Side-chain replacements in a minibinder for an HxlR family regulator

The target is an HxlR family transcriptional regulator from an unclassified Paraburkholderia.

Target sequence: MDHTTLMVTEPNRHPKTSYTGTTSERDTFARDVLERVTSKWPLKVLQVVAETDQPLRFSRVHEQVDGISQKMLSQTLRMLEKEGLVTRTVFAQIPPRVEYEATKLGRDLLGEIVPVCRWIAARESAFVAARATFSCPTKPSES

Starting binder: SDKKDAIMDMMFILDTAEFNYKDAVKAAAEENPDEDAEERVEKARKDYLDQIAKNKEVLKELLAQ

Predicted starting complex, target first:
């Protein structure tokens, strides 16, 4: 199983823009988004926000993501908002209220990522066994 | 719980305004800044300062209870 290439361009057509351009460029874009979203905090935060249909306040998200600092949660929510995976609603009341909600894009992306995570978790013993075999030095002796 | 939630929310509104201001300043300092870069810096600066003032007033009211 070598490189996965997205075949998105049609042969013999002049491309409209280079930004949507080559298969290699689309693979690079997809990897970049995936790496950002599946890193330690963004995936967990997105899962928490998407678990309920009701919008959540910052403090409620903070309580549900163990170990995240307030600063890190702020940065994470801002990145998810920039990627279009959550929305922030600011109610101009006194005192102010801020709520977060997963977008359809965010829920759809989770629907693609979470099954992969579950597949891996269900096979933990297989991955552990493979690592243990690889870690053992095998030095062929004079046979 | 209500006071803690409100304080956290207004601190995040302020944190976002600060980020936007610093980001606008960075963009204006780039090699080829956008024609509107200075205007965006001034708007972001005003929004940030306004939010500081708003947070001060709200905090005074919350703590006076």
């Amino acid at each position: 199983m070598d490189h996965t290439t997205l075949m998105v361009t049609e042969p013999n057509r002049h491309p409209k823009t280079s930004y949507t351009g080559t298969t290699s460029e689309r693979d690079t874009f997809a990897r970049d988004v995936l790496e950002r979203v599946t890193s330690k905090w963004p995936l967990k935060v997105l899962q928490v926000v998407a678990e309920t249909d009701q919008p959540l306040r910052f403090s409620r998200v903070h309580e549900q993501v163990d170990g995240i600092s307030q600063k890190m949660l702020s940065q994470t929510l801002r990145m998810l908002e920039k990627e279009g995976l959550v929305t922030r609603t600011v109610f101009a009341q006194i005192p102010p209220r801020v709520e977060y909600e997963a977008t359809k894009l965010g829920r759809d992306l989770l629907g693609e990522i979470v099954p992969v995570c579950r597949w891996i978790a269900a096979r933990e013993s297989a991955f552990v066994a493979a690592r243990a075999t690889f870690s053992c030095p095998t030095k062929p002796s004079e046979s | 719980s209500d006071k803690k939630d409100a304080i956290m929310d207004m601190m995040f509104i302020l944190d976002t305004a600060e980020f936007n201001y610093k980001d606008a300043v960075k963009a204006a300092a780039e090699e080829n800044p956008d024609e509107d870069a200075e205007e965006r810096v001034e708007k972001a600066r005003k929004d940030y300062l306004d939010q500081i003032a708003k947070n001060k007033e709200v905090l005074k009211e919350l703590l006076a209870q």

Nothing here is measured in a lab: structures and outcomes alike are computed predictions.

What does D34E do to the starting binder, where loop residue D34 has no lasting contact with the target?

Prediction: The calculation has no real preference, so the starting design remains the current lead. The mutant cannot be placed reliably on the target, leaving its contacts unknown.

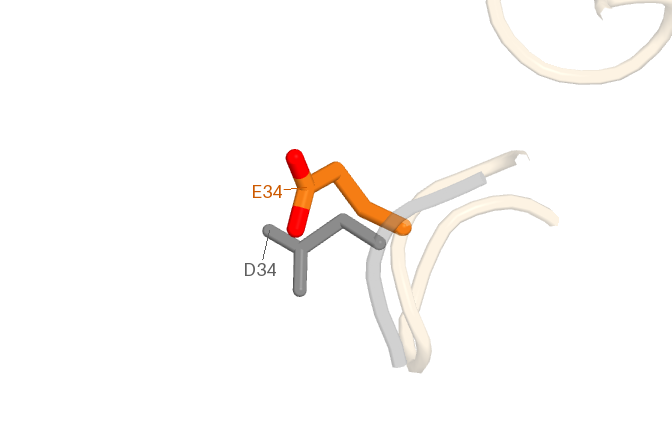
D34E, with the old side chain gray and the new one orange; target residues, blue in other close-ups, are too distant to appear. Here and below, any dashes link polar atoms that lie close in one sampled model; the description keeps to bonds found in a majority of the models.

Binder E61, in the second helix, only grazes target I94. Does shortening it with E61D matter?

Prediction: Binding is about as likely as before, by the model, and the replacement is not kept. D61 has no steady partner, suggesting that the brush with I94 contributes little.

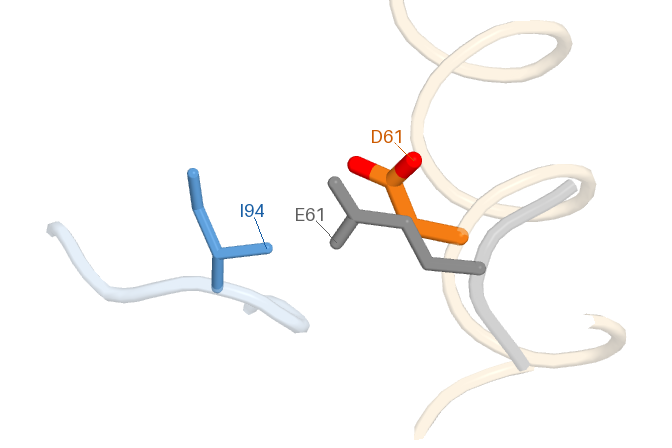
E61D beside target I94.

In the binder's first helix, D9 forms a salt bridge with target R57, packs against R97 and V98, and hydrogen-bonds to the V98 backbone. Binder F19 rests on target R78. How do D9E and F19L fare together?

Prediction: The pair is disfavored by the calculation and dropped. Its bound arrangement is uncertain. Glutamate may be too long for aspartate's contacts, or leucine may cover R78 less well; either could be responsible.

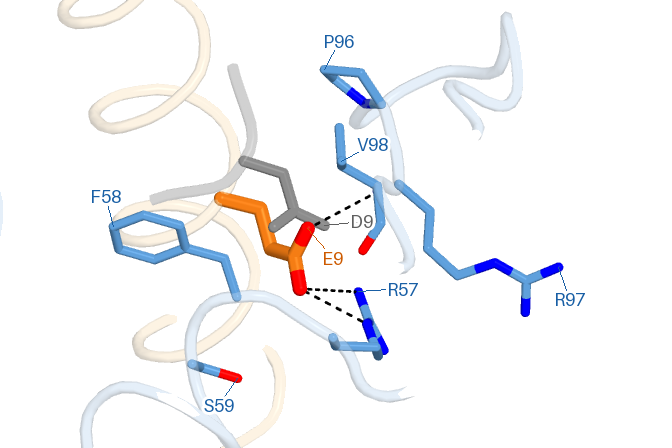
D9E among target R57, F58, S59, P96, R97 and V98.

Binder M8 lies against target F58, S59 and Q70. What follows from M8R?

Prediction: This mutant is predicted to bind more weakly and is set aside. No dependable pose emerges, but a charged group plausibly suits the surface around F58 less well than nonpolar methionine.

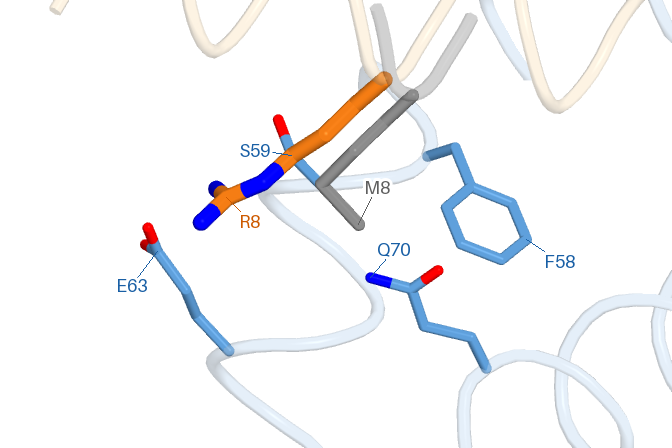
M8R with target F58, S59, E63 and Q70.

What about D9N, which keeps the size but removes the charge of the binder residue paired with target R57?

Prediction: The mutant is less likely to bind, by the model, so D9 stays. Although the new contacts are unresolved, asparagine cannot form a salt bridge, which suggests that the charge matters.

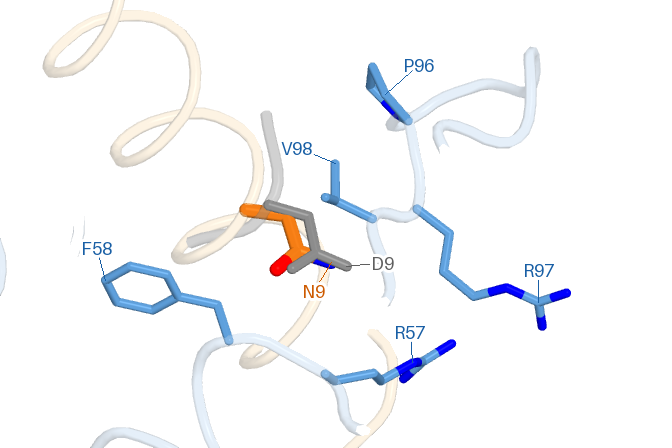
D9N near target R57, R97 and V98.

The ring of binder F12 meets target F58 and S74. How does the smaller side chain of F12L compare?

Prediction: F12L is favored by the calculation and becomes the current lead. L12 still touches F58 but no longer S74. Less bulk may fit this spot more comfortably, though the contacts alone do not explain the gain.

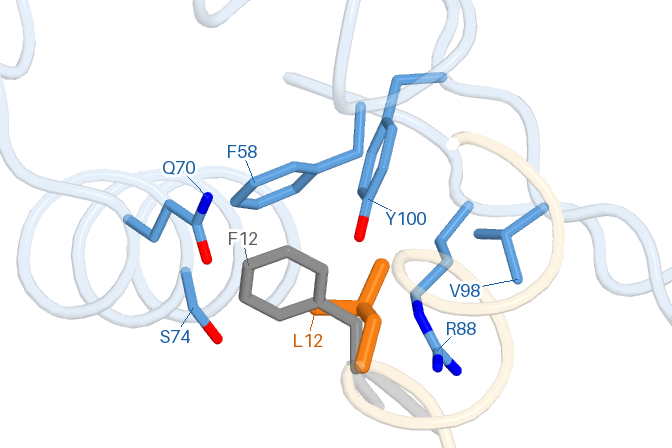
F12L among target F58, S74, R88, V98 and Y100.

What if D9W puts a large aromatic group where the binder's aspartate meets target R57, R97 and V98?

Prediction: The mutant is predicted to bind far more weakly and is discarded. Its placement is uncertain. Tryptophan gives up the negative charge and probably also crowds the target strand carrying R97 and V98.

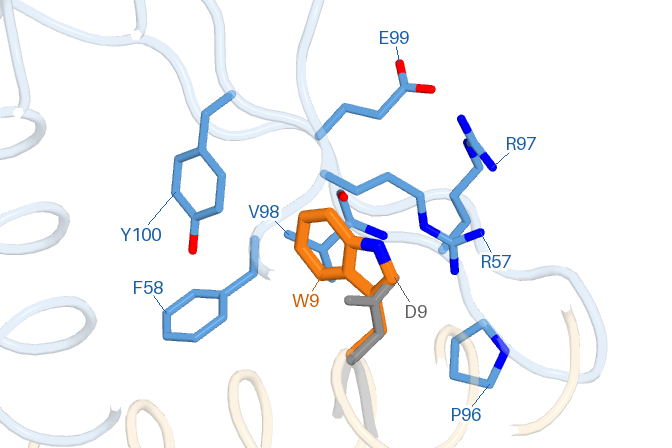
D9W laid onto the earlier design's pose, near target R57, R97 and V98.

Binder A6 sets its methyl group against P95 in a target loop. What is the effect of enlarging it with A6L?

Prediction: The calculation strongly disfavors this replacement, and alanine stays. There is no trustworthy pose to inspect, but the helix may approach P95 too closely to leave room for leucine.

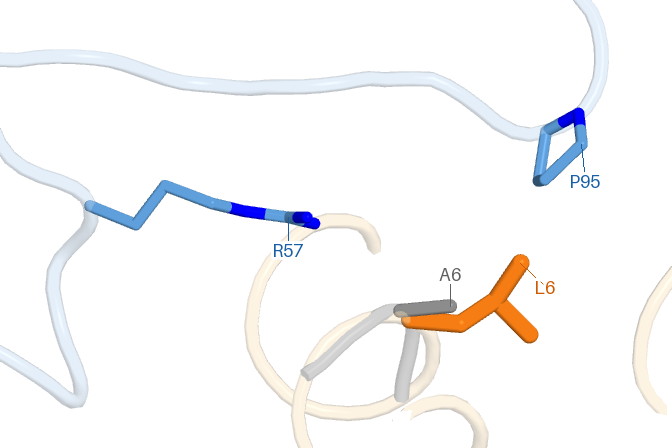
A6L beside target R57 and P95.

Binder I52, in the second helix, makes no consistent contact with the target. Does I52L make a difference?

Prediction: Expected binding is about the same, and the current lead stands. L52 also lacks a steady target partner, so this exchange of similar side chains probably leaves the interface alone.

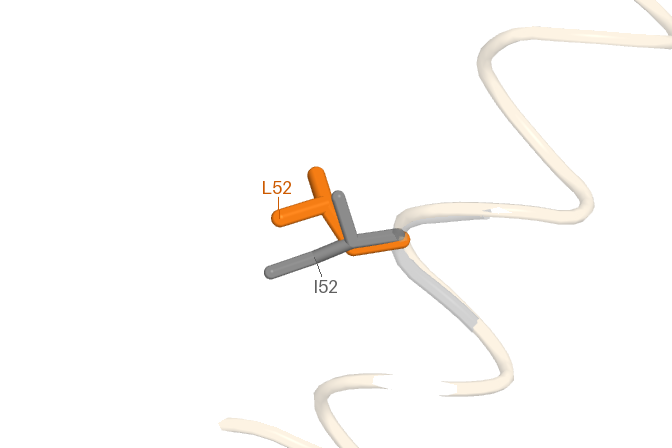
I52L, with no target residue near enough to draw.

Binder I13 sits on a nonpolar patch formed by target V90, P96 and V98. What happens when I13L moves the side chain's branch point?

Prediction: The mutant is predicted to bind more tightly and is carried forward. L13 covers the same patch. Elsewhere, binder M8 reaches target H62, binder L12 touches target S74, and binder D15 gains a salt bridge to target K71. Leucine's shape and greater preference for helices may help this segment settle against the target.

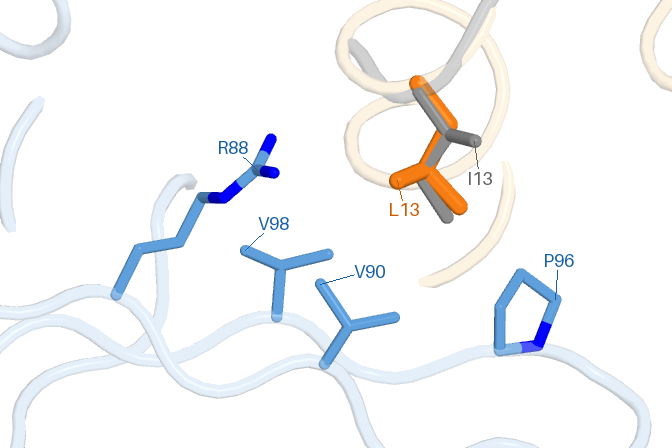
I13L with target R88, V90, P96 and V98, the old binder laid onto the new pose.

How does L13T, a smaller and partly polar replacement, fare against the same target V90, P96 and V98?

Prediction: Binding becomes much less likely, by the model, and L13 is retained. The new contacts cannot be assigned with confidence. Threonine probably covers too little of the patch and brings a hydroxyl to a surface that suits hydrocarbon.

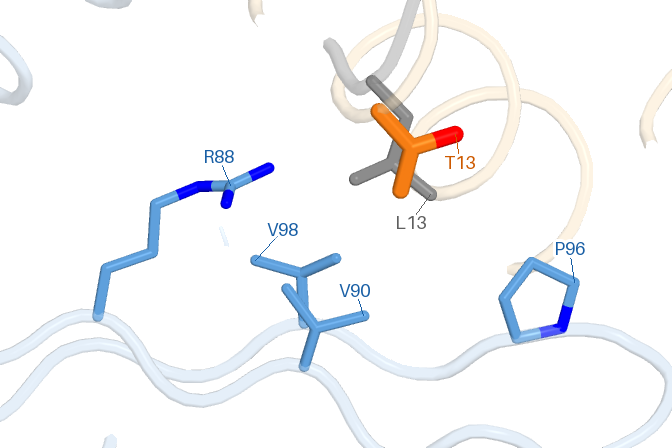
L13T facing target R88, V90, P96 and V98.

Binder D15 forms salt bridges with target K71 and R78 and a hydrogen bond with S74. What does the neutral replacement D15Q do?

Prediction: It is disfavored by the calculation and left behind. Q15 keeps the hydrogen bond but loses the salt bridges. Binder F19 now touches target Q75, while target R78 gains a hydrogen bond with binder N20 and a salt bridge with binder D23. These additions apparently do not make up for the missing charge.

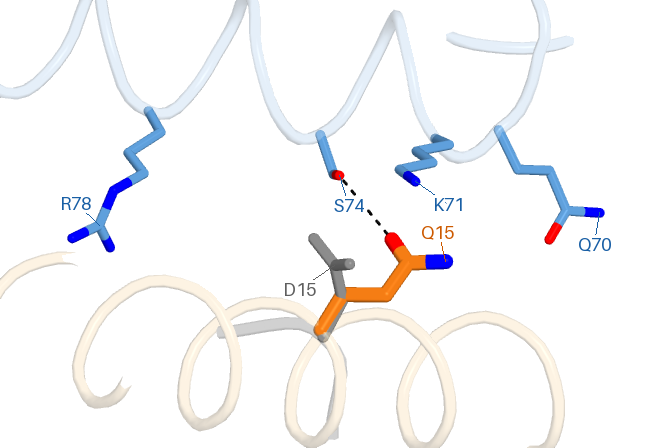
D15Q with target Q70, K71, S74 and R78.

In the current lead, N20 has no stable target partner. What comes of making it acidic with N20D?

Prediction: This mutant is more likely to bind, by the model, and takes over as the current lead. Target R78 forms a salt bridge with binder D20 and loses the one with binder D15. D15 now packs against target K71 and S74, and binder E18 pairs with K71. The extra negative charge probably complements this basic target helix.

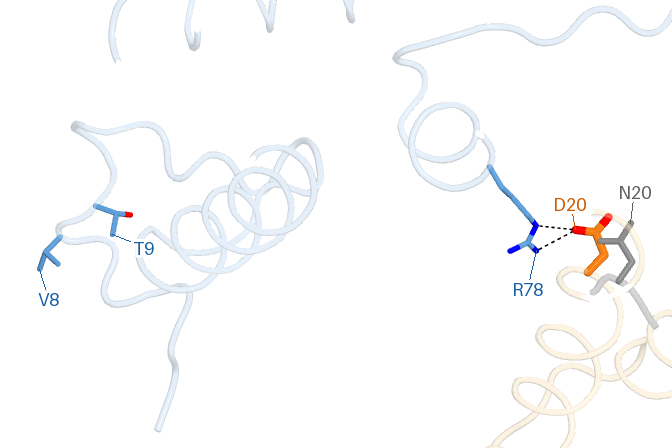
N20D with target V8, T9 and R78.

Binder D5 lies against target R57 and S59, hydrogen-bonds to S59 and forms a salt bridge with R60. Binder M10 rests on target P96. What do D5R and M10A do together?

Prediction: The mutant is strongly disfavored by the calculation, and neither replacement is kept. R5 still touches S59 but puts positive charge near R60, while A10 scarcely reaches P96. Binder F19 loses target K71 and S74, and binder D23 loses its bridge to target R78, although binder T16, D20 and E61 gain contacts with target R78, K82 and I94, respectively. Repulsion and reduced packing are both plausible causes and cannot be separated here.

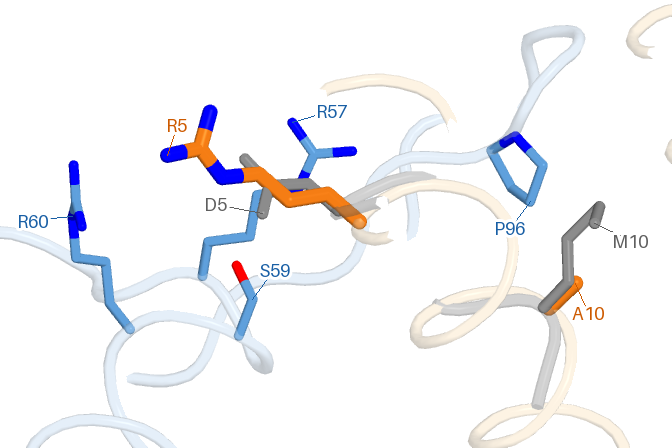
D5R and M10A with target R57, S59, R60 and P96.

What if M10I adds a branch to the binder residue touching target P96, while D20E lengthens the acid paired with target R78?

Prediction: The combination is predicted to bind more weakly, so the current lead stays. I10 still meets P96, and E20 keeps the salt bridge while also packing against R78. Binder D15 loses its packing against target K71. These modest shifts do not clearly explain the result or single out either replacement.

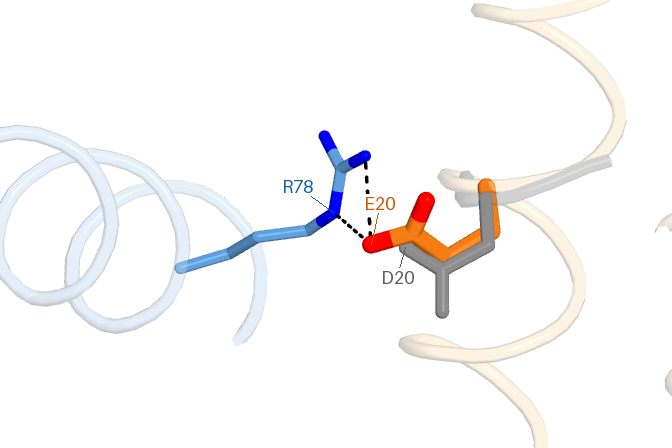
D20E beside target R78.

Binder M11 touches target Q70, and binder F19 spreads across target K71, S74, Q75 and R78. How does the polar pair M11Q and F19Q compare?

Prediction: The calculation rates it about level with the current lead, which is retained. Q11 has no steady contact, Q19 touches only R78, and binder D15 loses its packing against K71 and S74 and its hydrogen bond to S74. These contacts may matter less than the structure suggests, or the two replacements may offset each other.

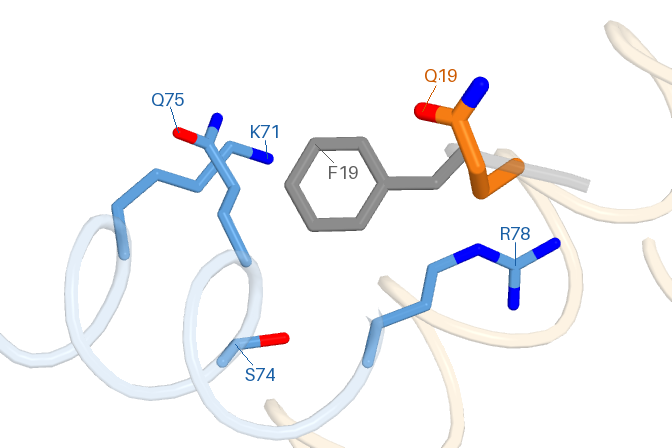
F19Q with target K71, S74, Q75 and R78.

Binder L12 nestles among target F58, S74, V98 and Y100, while binder T16 just brushes target R78 and R88. What happens with L12N and T16V, which make the first position polar and the second nonpolar?

Prediction: This mutant is predicted to bind more tightly and becomes the current lead. N12 stays against F58 and hydrogen-bonds to S74, R88 and Y100, while V16 packs against R88. Binder D15 loses its salt bridge to target K71. A compact amide may satisfy polar groups that leucine cannot, with valine adding packing nearby, but the credit belongs to the pair.

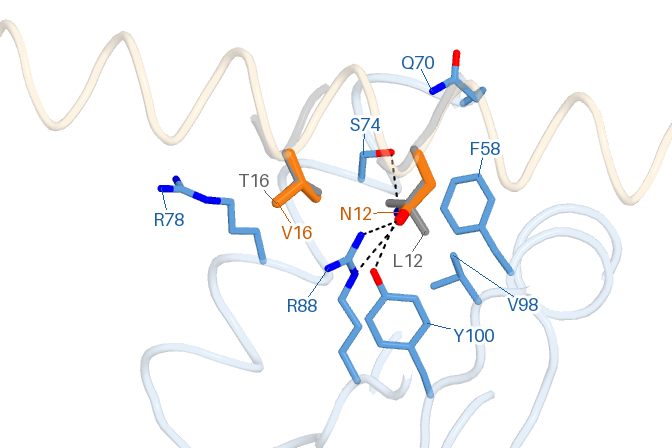
L12N and T16V among target F58, S74, R78, R88, V98 and Y100.

Binder E18 has a salt bridge with target K71. What is the effect of removing its charge with E18L?

Prediction: The mutant is about as likely to bind, by the model, and is not adopted. L18 makes no lasting target contact. The bridge seems to add little, perhaps because water competes for both charges.

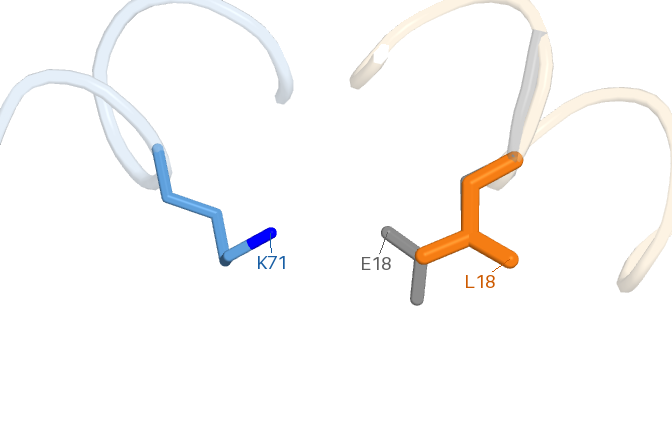
E18L near target K71.

And what if E18R reverses the charge of that same binder partner of target K71?

Prediction: The replacement is neither favored nor disfavored by the calculation, and E18 stays. R18 puts a like charge near K71, and binder D15 loses its hydrogen bond to target S74. The flexibility of arginine and lysine may soften the repulsion.

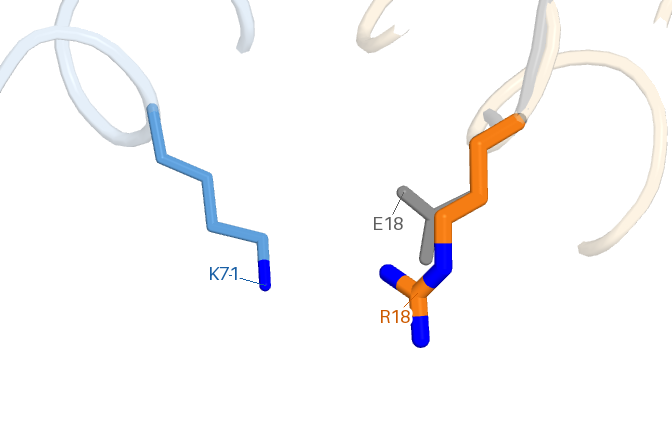
E18R near target K71.

The best design overall is the L12N and T16V mutant, which differs from the start by F12N, I13L, T16V and N20D. It is strongly favored over the start by the calculation, and its interface is predicted with confidence.

Final binder: SDKKDAIMDMMNLLDVAEFDYKDAVKAAAEENPDEDAEERVEKARKDYLDQIAKNKEVLKELLAQ

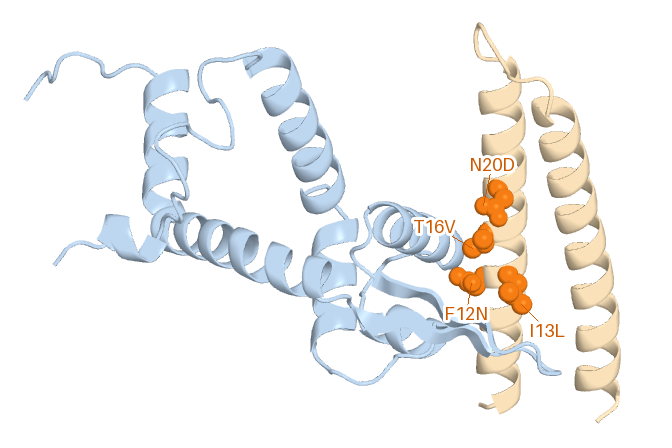
The final complex, with the target pale blue, the binder pale orange and side chains that differ from the start as orange spheres.

The predictions favor an interface carried by the binder's first helix, with acids facing the target's basic residues. Aspartate at binder position 9, opposite target R57, is preferred to asparagine and especially tryptophan. Aspartate is also preferred to the amides tried at position 15, near target K71 and S74, and position 20, opposite target R78. Binder D5 pairs with target R60, though it is only tested together with position 10, and the untested binder D23 pairs with target R78 and K82.

Among these charges, the predictions favor closely fitted side chains: small alanine at binder position 6 against target P95, methionine at 8 against target F58, and leucine at 13 on target V90, P96 and V98. They also favor asparagine at 12, hydrogen-bonded to target S74, R88 and Y100, in combination with valine at 16. Binder positions 18, 34, 52 and 61 tolerate the replacements tried, as do 11 and 19 together. By the model, the things to avoid are bulk at 6 or 9, loss of charge at 9 or 15, arginine at 8, a small polar residue at 13, and charge reversal at 5 combined with trimming at 10.